Antibody variants against a putative gamma-carboxymuconolactone decarboxylase subunit

The site on this putative gamma-carboxymuconolactone decarboxylase subunit poses a problem of mixed chemistry. It is mostly helical, with leucine and methionine side chains lying among lysines, acidic residues and small polar groups, so an antibody has to cover nonpolar surface while accommodating the charges around it. All structures here, and all verdicts on whether a swap strengthens, weakens or maintains binding, come from computation rather than measurement.

Target sequence: MTQSRRSKGLKMIAELYGDIGTEGLKTNAKLAPKLDEYISDFAYGDIYNRNSLTLQQKQIVTISSLITQGCVENELRIHIHGGLNAGLTEEQIIDICVHSLPYIGFPRVTNALETAHKVFEERKKK

Starting antibody Fv: VH: EVQLVQSGAEVKKPGSSVKVSCKASGGSSSTNIISWVRQAPGQGLEWMGVIFIAFDYPNYAQKFQGRVTITADESTSTAYMELSSLRSEDTAVYYCARIFFRAGESDYIQYWGQGTLVTVSS VL: NFMLTQPHSVSESPGKTVTISCTRSSGSISDDPVQWYQQRPGSAPTTVIYDNNKRPSGVPDRFSGSIDSSSNSASLTISGLKTEDEADYYCQSLDDDSDIFVFGGGTKLTVL

Modelled complex:
């Protein structure tokens, strides 16, 4: 059971984020031992493995939550990469940001769009 | 496209150890999960264990727990399987295999190495 | 903690259809998806079916897979049988709770 959570979580992180995710986990493990395990086992092994939402739908929820929280640009950047890797389009990422506007206001939305733009530019380089 | 290249055949004496290497090329190193499967002459496939290279995270079949050690070198995308206390029944072809994984689908072996014959004889 | 049981051998004529069974000893066949591998003599195995009934790219559609909860078994079906299909076939399932692979004993397919 415990190994299954870890294995499922690590696979999810690798699929969604590739090297960005694996390097991030290694950094977290070095700076704060056990934090990498909480992320892999709980966030990705347990929560991301729930069945009722598709991976794209899960990424929409995650991105929307991070936009609303604000001041989490590094996490938003990583999860926008994850959304694109899961099959969301750039247009859909933009619409996630814009759709939030009536509820969270212009400053958070324009910051999120700036982060999305940076991600789109990062992915154009090979 | 992923290519798996294994080290060459070995002849070992009972009681010794063998270490087989498996170098993965192509694909992202963060997605390399390498499984080890053996096949004794005229016999079926037997799973030994697996390692997630990027995390140096192994898991072993219970039959081999204590005798097998699976390790990895992420910088070279190479996995290693070491089997100790060799017996004649450990004579087999040892395969490495790359696991495909995707959310919502089961894991399966996508690519197989060429195999490494290990012969244990006195 | 389960075993997968396959017939030791099956045979059939070219152009015909053959089915290879894979019966699970405990728990439900539906709990853990089944993969199928083909191994020609002297070669490494290759994957022909995964996730019960899906084919990897490049595998002909005459290879199909299914499961049957009532007999607690999986089946690999090969239609339009060709002499090149003569090989050993292995079913495999992943115990999701422990992340261990379980292989069936293998079936030798002879094409007469």
């Amino acid at each position: 059971m415990t190994q299954s959570r870890r294995s499922k979580g690590l696979k999810m992180i690798a699929e969604l984020y590739g090297d960005i995710g694996t390097e991030g986990l290694k950094t977290n493990a070095k700076l704060a031992p056990k934090l990498d395990e909480y992320i892999s086992d709980f966030a990705y092994g347990d929560i991301y493995n729930r069945n009722s939402l598709t991976l794209q739908q899960k990424q929409i929820v995650t991105i929307s939550s991070l936009i609303t929280q604000g001041c989490v640009e590094n996490e938003l950047r990583i999860h926008i990469h994850g959304g694109l890797n899961a099959g969301l389009t750039e247009e859909q990422i933009i619409d996630i940001c814009v759709h939030s506007l009536p509820y969270i206001g212009f400053p958070r939305v324009t910051n999120a769009l700036e982060t999305a733009h940076k991600v789109f530019e990062e992915r154009k380089k090979k | 496209e992923v290519q798996l290249v294994q080290s060459g055949a070995e002849v070992k004496k009972p009681g010794s150890s063998v270490k087989v290497s498996c170098k993965a090329s192509g694909g992202s190193s963060s997605t390399n999960i390498i499984s080890w499967v053996r096949q004794a002459p005229g016999q079926g496939l037997e799973w030994m264990g697996v390692i997630f290279i990027a995390f140096d995270y192994p898991n072993y079949a219970q039959k081999f727990q204590g005798r097998v050690t699976i390790t990895a070198d992420e910088s070279t995308s190479t996995a290693y399987m070491e089997l100790s206390s060799l017996r004649s029944e450990d004579t087999a072809v040892y395969y490495c295999a790359r696991i495909f994984f995707r959310a919502g689908e089961s894991d399966y072996i996508q690519y197989w190495g060429q195999g490494t014959l290990v012969t244990v004889s006195s | 903690n389960f075993m997968l049981t396959q017939p030791h051998s099956v045979s059939e004529s070219p152009g015909k259809t053959v089915t290879i069974s894979c019966t699970r000893s405990s728990g439900s066949i539906s709990d853990d998806p089944v993969q199928w591998y083909q191994q020609r003599p002297g070669s490494a195995p290759t994957t022909v079916i995964y996730d019960n009934n899906k084919r990897p790219s490049g595998v002909p559609d005459r290879f199909s897979g299914s499961i049957d909860s009532s007999s607690n078994s999986a089946s690999l079906t090969i239609s339009g049988l060709k002499t090149e299909d003569e090989a050993d076939y292995y079913c495999q399932s992943l115990d999701d709770d422990s992340d261990i692979f379980v292989f069936g004993g293998g079936t030798k397919l002879t094409v007469l």

Antibody residues carry H: for the heavy chain or L: for the light chain, and target residues have no prefix. Numbering is sequential along each chain.

In the starting design, CDR-H2 lays H:Phe52, H:Phe55 and H:Tyr57 around Leu10. Nearby, H:Ile33, H:Phe52 and H:Phe101 rest against Lys11, which forms a salt bridge with H:Asp107. CDR-L3 adds polar contacts with Ser4, Ser7 and Lys8.

H:S30R/F55Y/R102H/A103L is predicted to impair binding, so the starting design stays. Before the swaps, H:Ser30 hydrogen-bonds to Asp19, H:Phe55 covers Leu10, Thr22 and Leu25, H:Arg102 touches Glu15, and H:Ala103 meets Met12 and Glu15. The variant cannot be placed reliably on the target. Added bulk may be the trouble, but no single swap can be blamed.

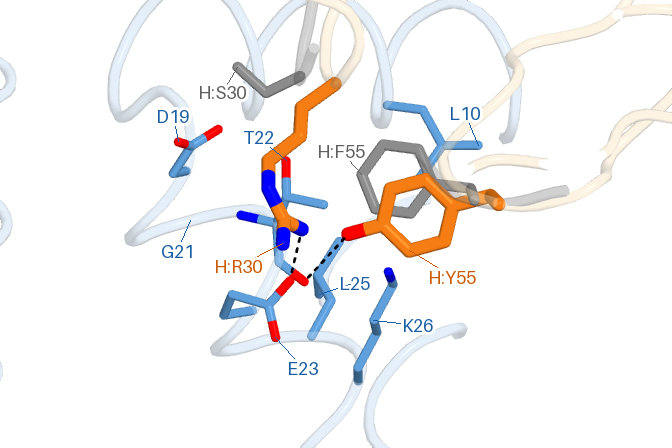
H:S30R/F55Y near target Leu10, Asp19, Thr22 and Leu25, with old side chains in gray, new ones in orange and target residues in blue. Dashes in these pictures mark polar contacts in a single prediction; the text counts only contacts that most of the models share.

With H:Y57F, the modelled interaction gets stronger, and this becomes the best design so far. The CDR-H2 ring keeps its contacts with Arg6, Ser7 and Leu10 and now reaches Gln3, while neighboring H:Pro58 gains a backbone hydrogen bond to Gln3. In this version of the loop, dropping the hydroxyl may let the ring settle closer to the helix.

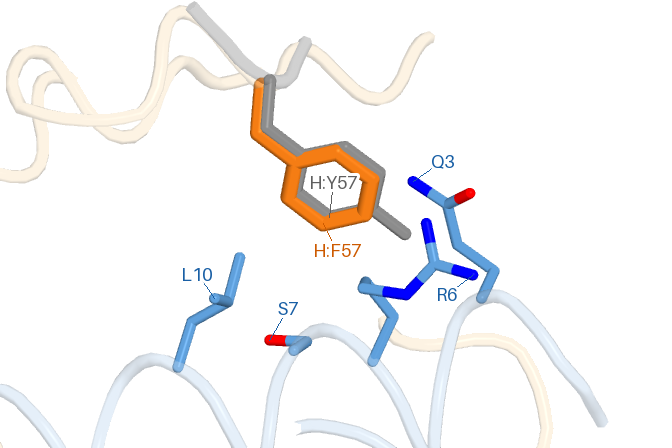
H:Y57F beside target Gln3, Arg6, Ser7 and Leu10.

H:A54D is expected to reduce affinity and is not kept. H:Ala54, in CDR-H2, makes a backbone hydrogen bond to Lys26. An aspartate might look like a good partner for that lysine, but the variant yields no dependable binding geometry. One possibility is that the spot is too confined for a carboxylate, which is costly to strip of water.

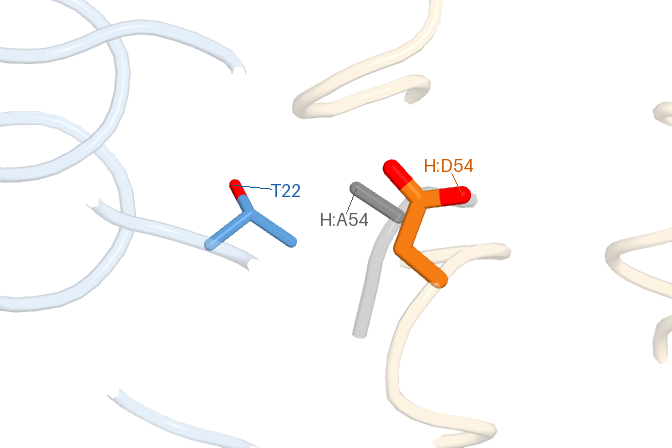
H:A54D next to target Thr22.

Predicted affinity is higher with H:T31R, which is carried forward. The threonine in CDR-H1 has no persistent contact with the target, whereas the longer arginine lies against Glu15. Extra reach and a positive charge near an acidic residue plausibly both help, although no salt bridge is seen.

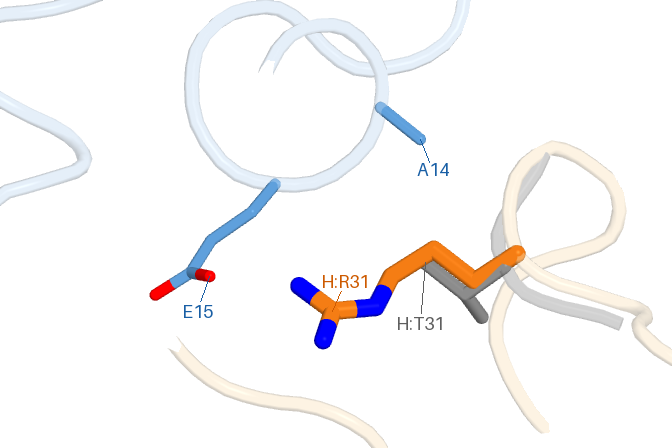
H:T31R with target Ala14 and Glu15.

L:D96N leaves predicted affinity about the same, and the best design so far is unchanged. Asparagine at this CDR-L3 position retains the backbone hydrogen bond to Ser4 but gives up the salt bridge to Lys8. The hydrogen bond from H:Ser30 to Asp19 also disappears. Neither lost interaction seems to contribute much, perhaps because water competes well for both.

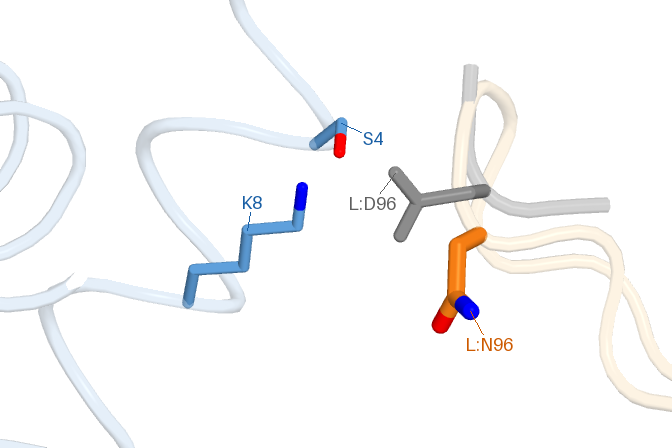
L:D96N with target Ser4 and Lys8.

H:F57Q makes the modelled interaction weaker, so phenylalanine stays. Where the ring spans Gln3, Arg6, Ser7 and Leu10, glutamine touches only Leu10, and the backbone bond between H:Pro58 and Gln3 is lost. A flexible polar chain apparently cannot replace a broad aromatic face against this helix.

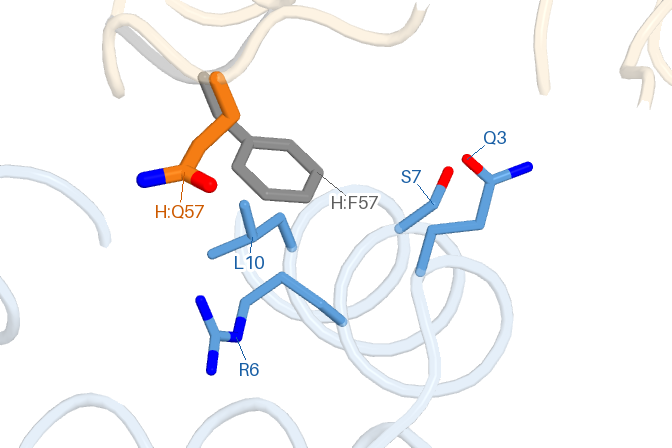
H:F57Q facing target Gln3, Arg6, Ser7 and Leu10.

H:I33P/F57Y/P58T/R102K is predicted to impair binding severely and is dropped. The antibody sits differently on the target. H:Pro33 loses the isoleucine's contact with Lys11, H:Tyr57 engages only Arg6, H:Thr58 has no hold on Gln3, and H:Lys102 grazes Lys11 where arginine met Glu15. Proline may distort CDR-H1, but the variant does not separate that effect from the others.

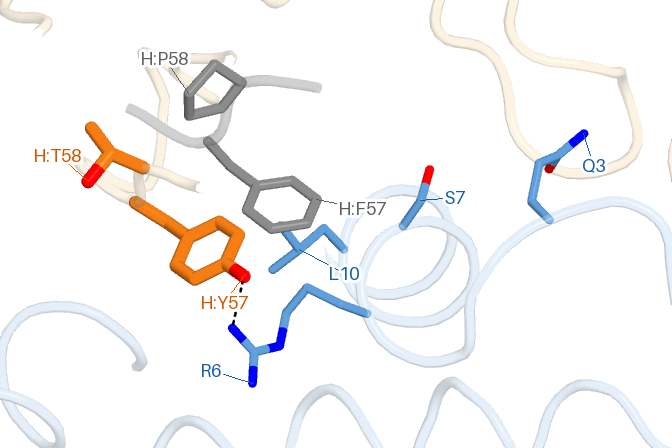
H:F57Y/P58T with target Gln3, Arg6, Ser7 and Leu10.

With L:S30T, the modelled interaction is essentially unchanged, and the swap is not adopted. Neither serine nor threonine at this CDR-L1 position makes lasting contact with the target, so the added methyl group presumably has nothing to act on.

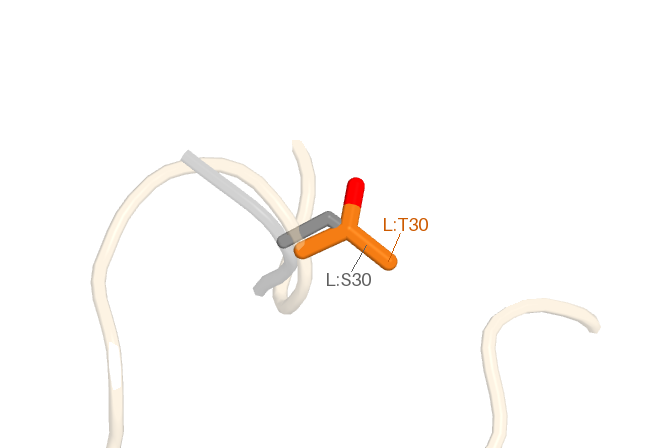
L:S30T, with no target residue close enough to be drawn.

Predicted affinity is lower with L:D99L, and aspartate is retained. L:Asp99 in CDR-L3 hydrogen-bonds to Ser7, which a leucine side chain cannot do, and leucine finds no stable contact in exchange. Hydrogen bonds also vanish between H:Ser30 and Asp19, H:Pro58 and Gln3, and L:Asp96 and Ser4. This suggests that the aspartate helps to seat the wider interface.

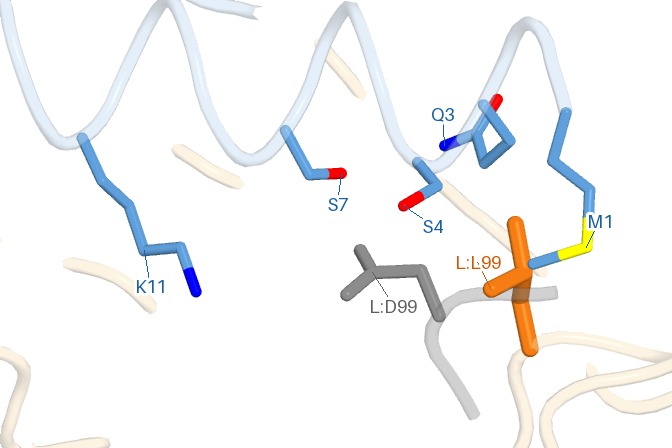
L:D99L near target Gln3, Ser4, Ser7 and Lys11.

H:S30T/H:F55Q/L:D96K/L:D99P is expected to reduce affinity greatly and is set aside. H:Thr30 still touches Gly18 and Asp19, and reaches Thr22, but lacks the serine's hydrogen bond. H:Gln55 keeps Leu10 while losing Thr22 and Leu25, and both altered light-chain residues disengage. Elsewhere H:Phe52 gains Ser7, but H:Arg31 lets go of Glu15, H:Ala54 of Lys26 and H:Phe57 of Ser7. Reduced nonpolar cover, a new positive charge near Lys8 and the missing bond to Ser7 could all contribute.

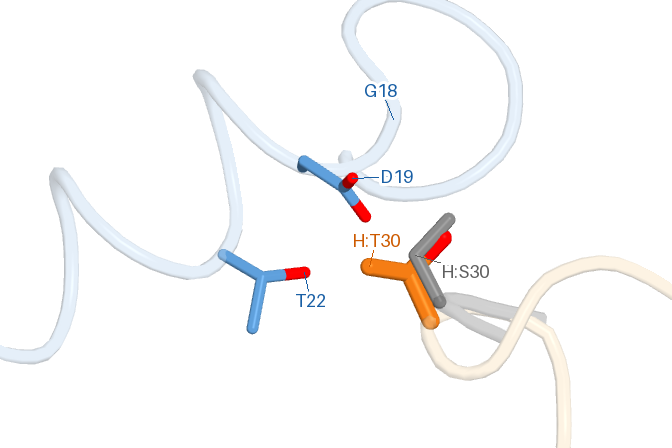
H:S30T beside target Gly18, Asp19 and Thr22.

The modelled interaction gets weaker with H:A103K, so alanine remains in CDR-H3. Lysine preserves the Met12 contact and the backbone bond to Glu15, and it adds a hydrogen bond to Asn51, but it brings its charge close to Lys58. New contacts form elsewhere with Ser4 and Ser7, while those of H:Arg31 with Glu15 and H:Pro58 with Gln3 go. Repulsion and these losses probably outweigh the gains.

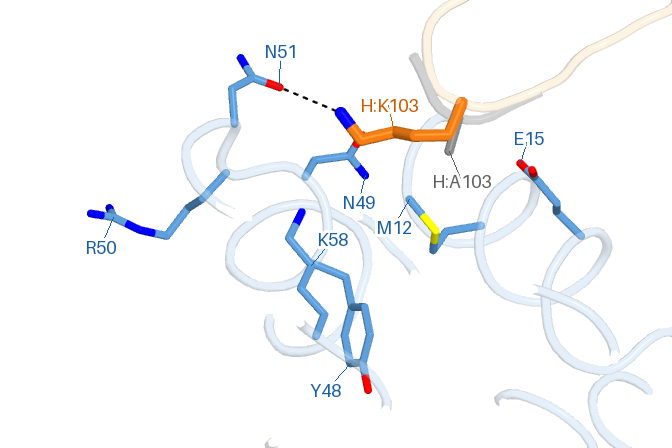
H:A103K among target Met12, Glu15, Asn51 and Lys58.

For H:I33Q/H:F52E/H:F101S/L:D99Q, predicted affinity is far lower, and none of the swaps is kept. The original heavy-chain residues form a nonpolar wall against Leu10, Lys11 and Ala14, and L:Asp99 bonds to Ser7. No trustworthy complex emerges for the variant. Making that wall polar likely removes the cover for Leu10 and the hydrocarbon stem of Lys11, though the individual costs are unknown.

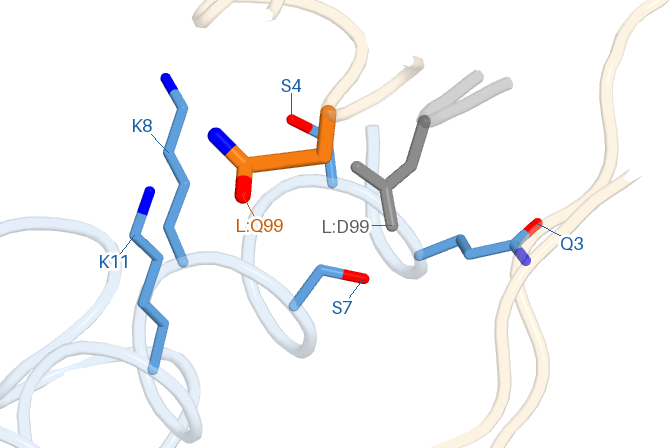
L:D99Q near target Ser4, Ser7, Lys8 and Lys11.

H:N32L/H:I33K/H:F57Y/L:S30T is predicted to impair binding, leaving the best design so far in place. Positions H:32 and L:30 lack persistent target contacts both before and after. H:Lys33 only brushes Ser7 and Lys11, where isoleucine rested against Lys11, and H:Tyr57 covers just Arg6 and Leu10. H:Phe55 gains Ala14 and H:Glu105 gains a backbone bond to Lys11, but H:Arg31 loses Glu15, and H:Pro58 and H:Asn59 lose Gln3. Placing a lysine beside Lys11 is a plausible cause, though it is not tested alone.

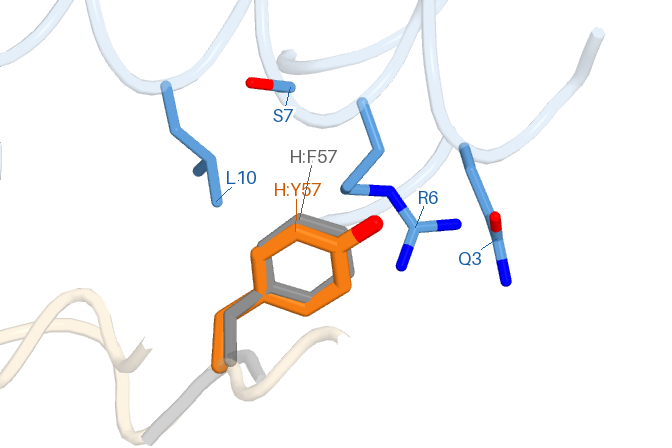
H:F57Y against target Gln3, Arg6, Ser7 and Leu10.

L:D97H is expected to have little effect on affinity and is not carried forward. Either residue at this CDR-L3 position merely skims Met1 and Ser4, which fits a tolerant spot at the rim. The bond from H:Ser30 to Asp19 again drops out with no evident cost.

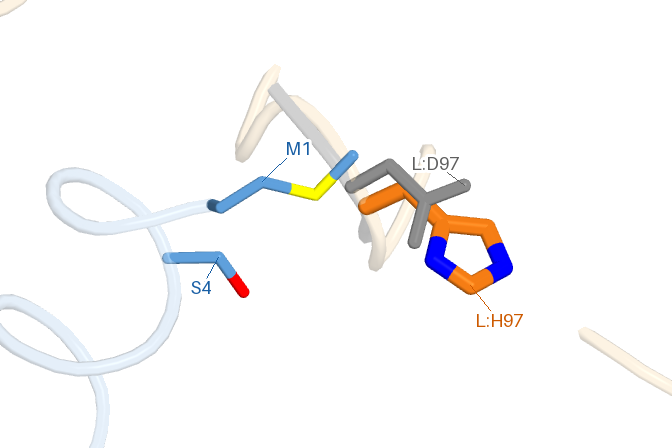
L:D97H with target Met1 and Ser4.

H:S29K/N32I/F57Y/P58T is predicted to improve binding and becomes the best design so far. H:Tyr57 keeps all the contacts of the phenylalanine and adds hydrogen bonds to the side chain and backbone of Gln3. H:Thr58 only grazes Gln3, giving up the proline's backbone bond, and H:Ser30 loses its bond to Asp19. In CDR-H1, H:Lys29 loses the serine's faint touch on Asp19 and H:Ile32 remains without a stable contact, so contacts do not explain any benefit from these two. Tyrosine seems useful when its surroundings let it bond to Gln3, but it cannot take sole credit, since H:F57Y/P58T also appears in a variant with far lower predicted affinity.

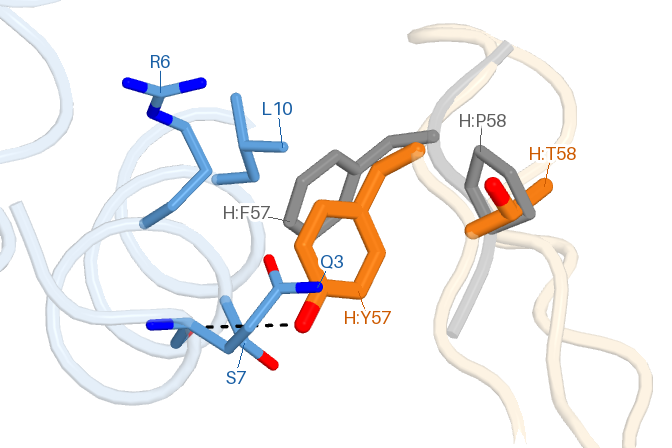
H:F57Y/P58T alongside target Gln3, Arg6, Ser7 and Leu10.

This variant is the best overall, with a confidently modelled interface and much higher predicted affinity than the start. It differs from the start by H:S29K/T31R/N32I/P58T, position H:57 having returned to tyrosine.

Final antibody Fv: VH: EVQLVQSGAEVKKPGSSVKVSCKASGGSKSRIIISWVRQAPGQGLEWMGVIFIAFDYTNYAQKFQGRVTITADESTSTAYMELSSLRSEDTAVYYCARIFFRAGESDYIQYWGQGTLVTVSS VL: NFMLTQPHSVSESPGKTVTISCTRSSGSISDDPVQWYQQRPGSAPTTVIYDNNKRPSGVPDRFSGSIDSSSNSASLTISGLKTEDEADYYCQSLDDDSDIFVFGGGTKLTVL

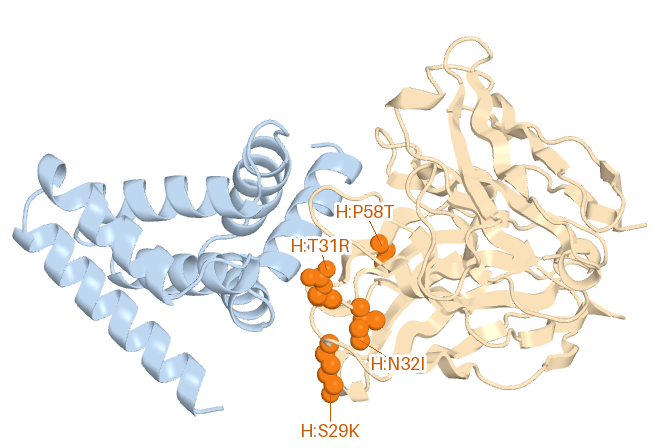
The whole final complex, with the target in pale blue, the antibody in pale orange and side chains that differ from the start as orange spheres.

For this target, the predictions favor a nonpolar center around Leu10 and Lys11, supplied by H:Ile33, H:Phe52, H:Phe55 and H:Phe101, with H:Asp107 pairing with the lysine's charge. Support for these comes from contacts and combined swaps rather than single ones. Position H:57 does best with an aromatic ring, and the choice between phenylalanine and tyrosine appears to depend on the surrounding residues and on access to Gln3.

Around that center, the predictions favor arginine at H:31 to reach Glu15, aspartate at L:99 to bond with Ser7, and small alanines at H:54 and H:103. They tolerate the single swaps tried at L:30, L:96 and L:97. They disfavor polar replacements for the central nonpolar residues, a carboxylate at H:54, leucine at L:99, and positive charge placed close to the target's lysines.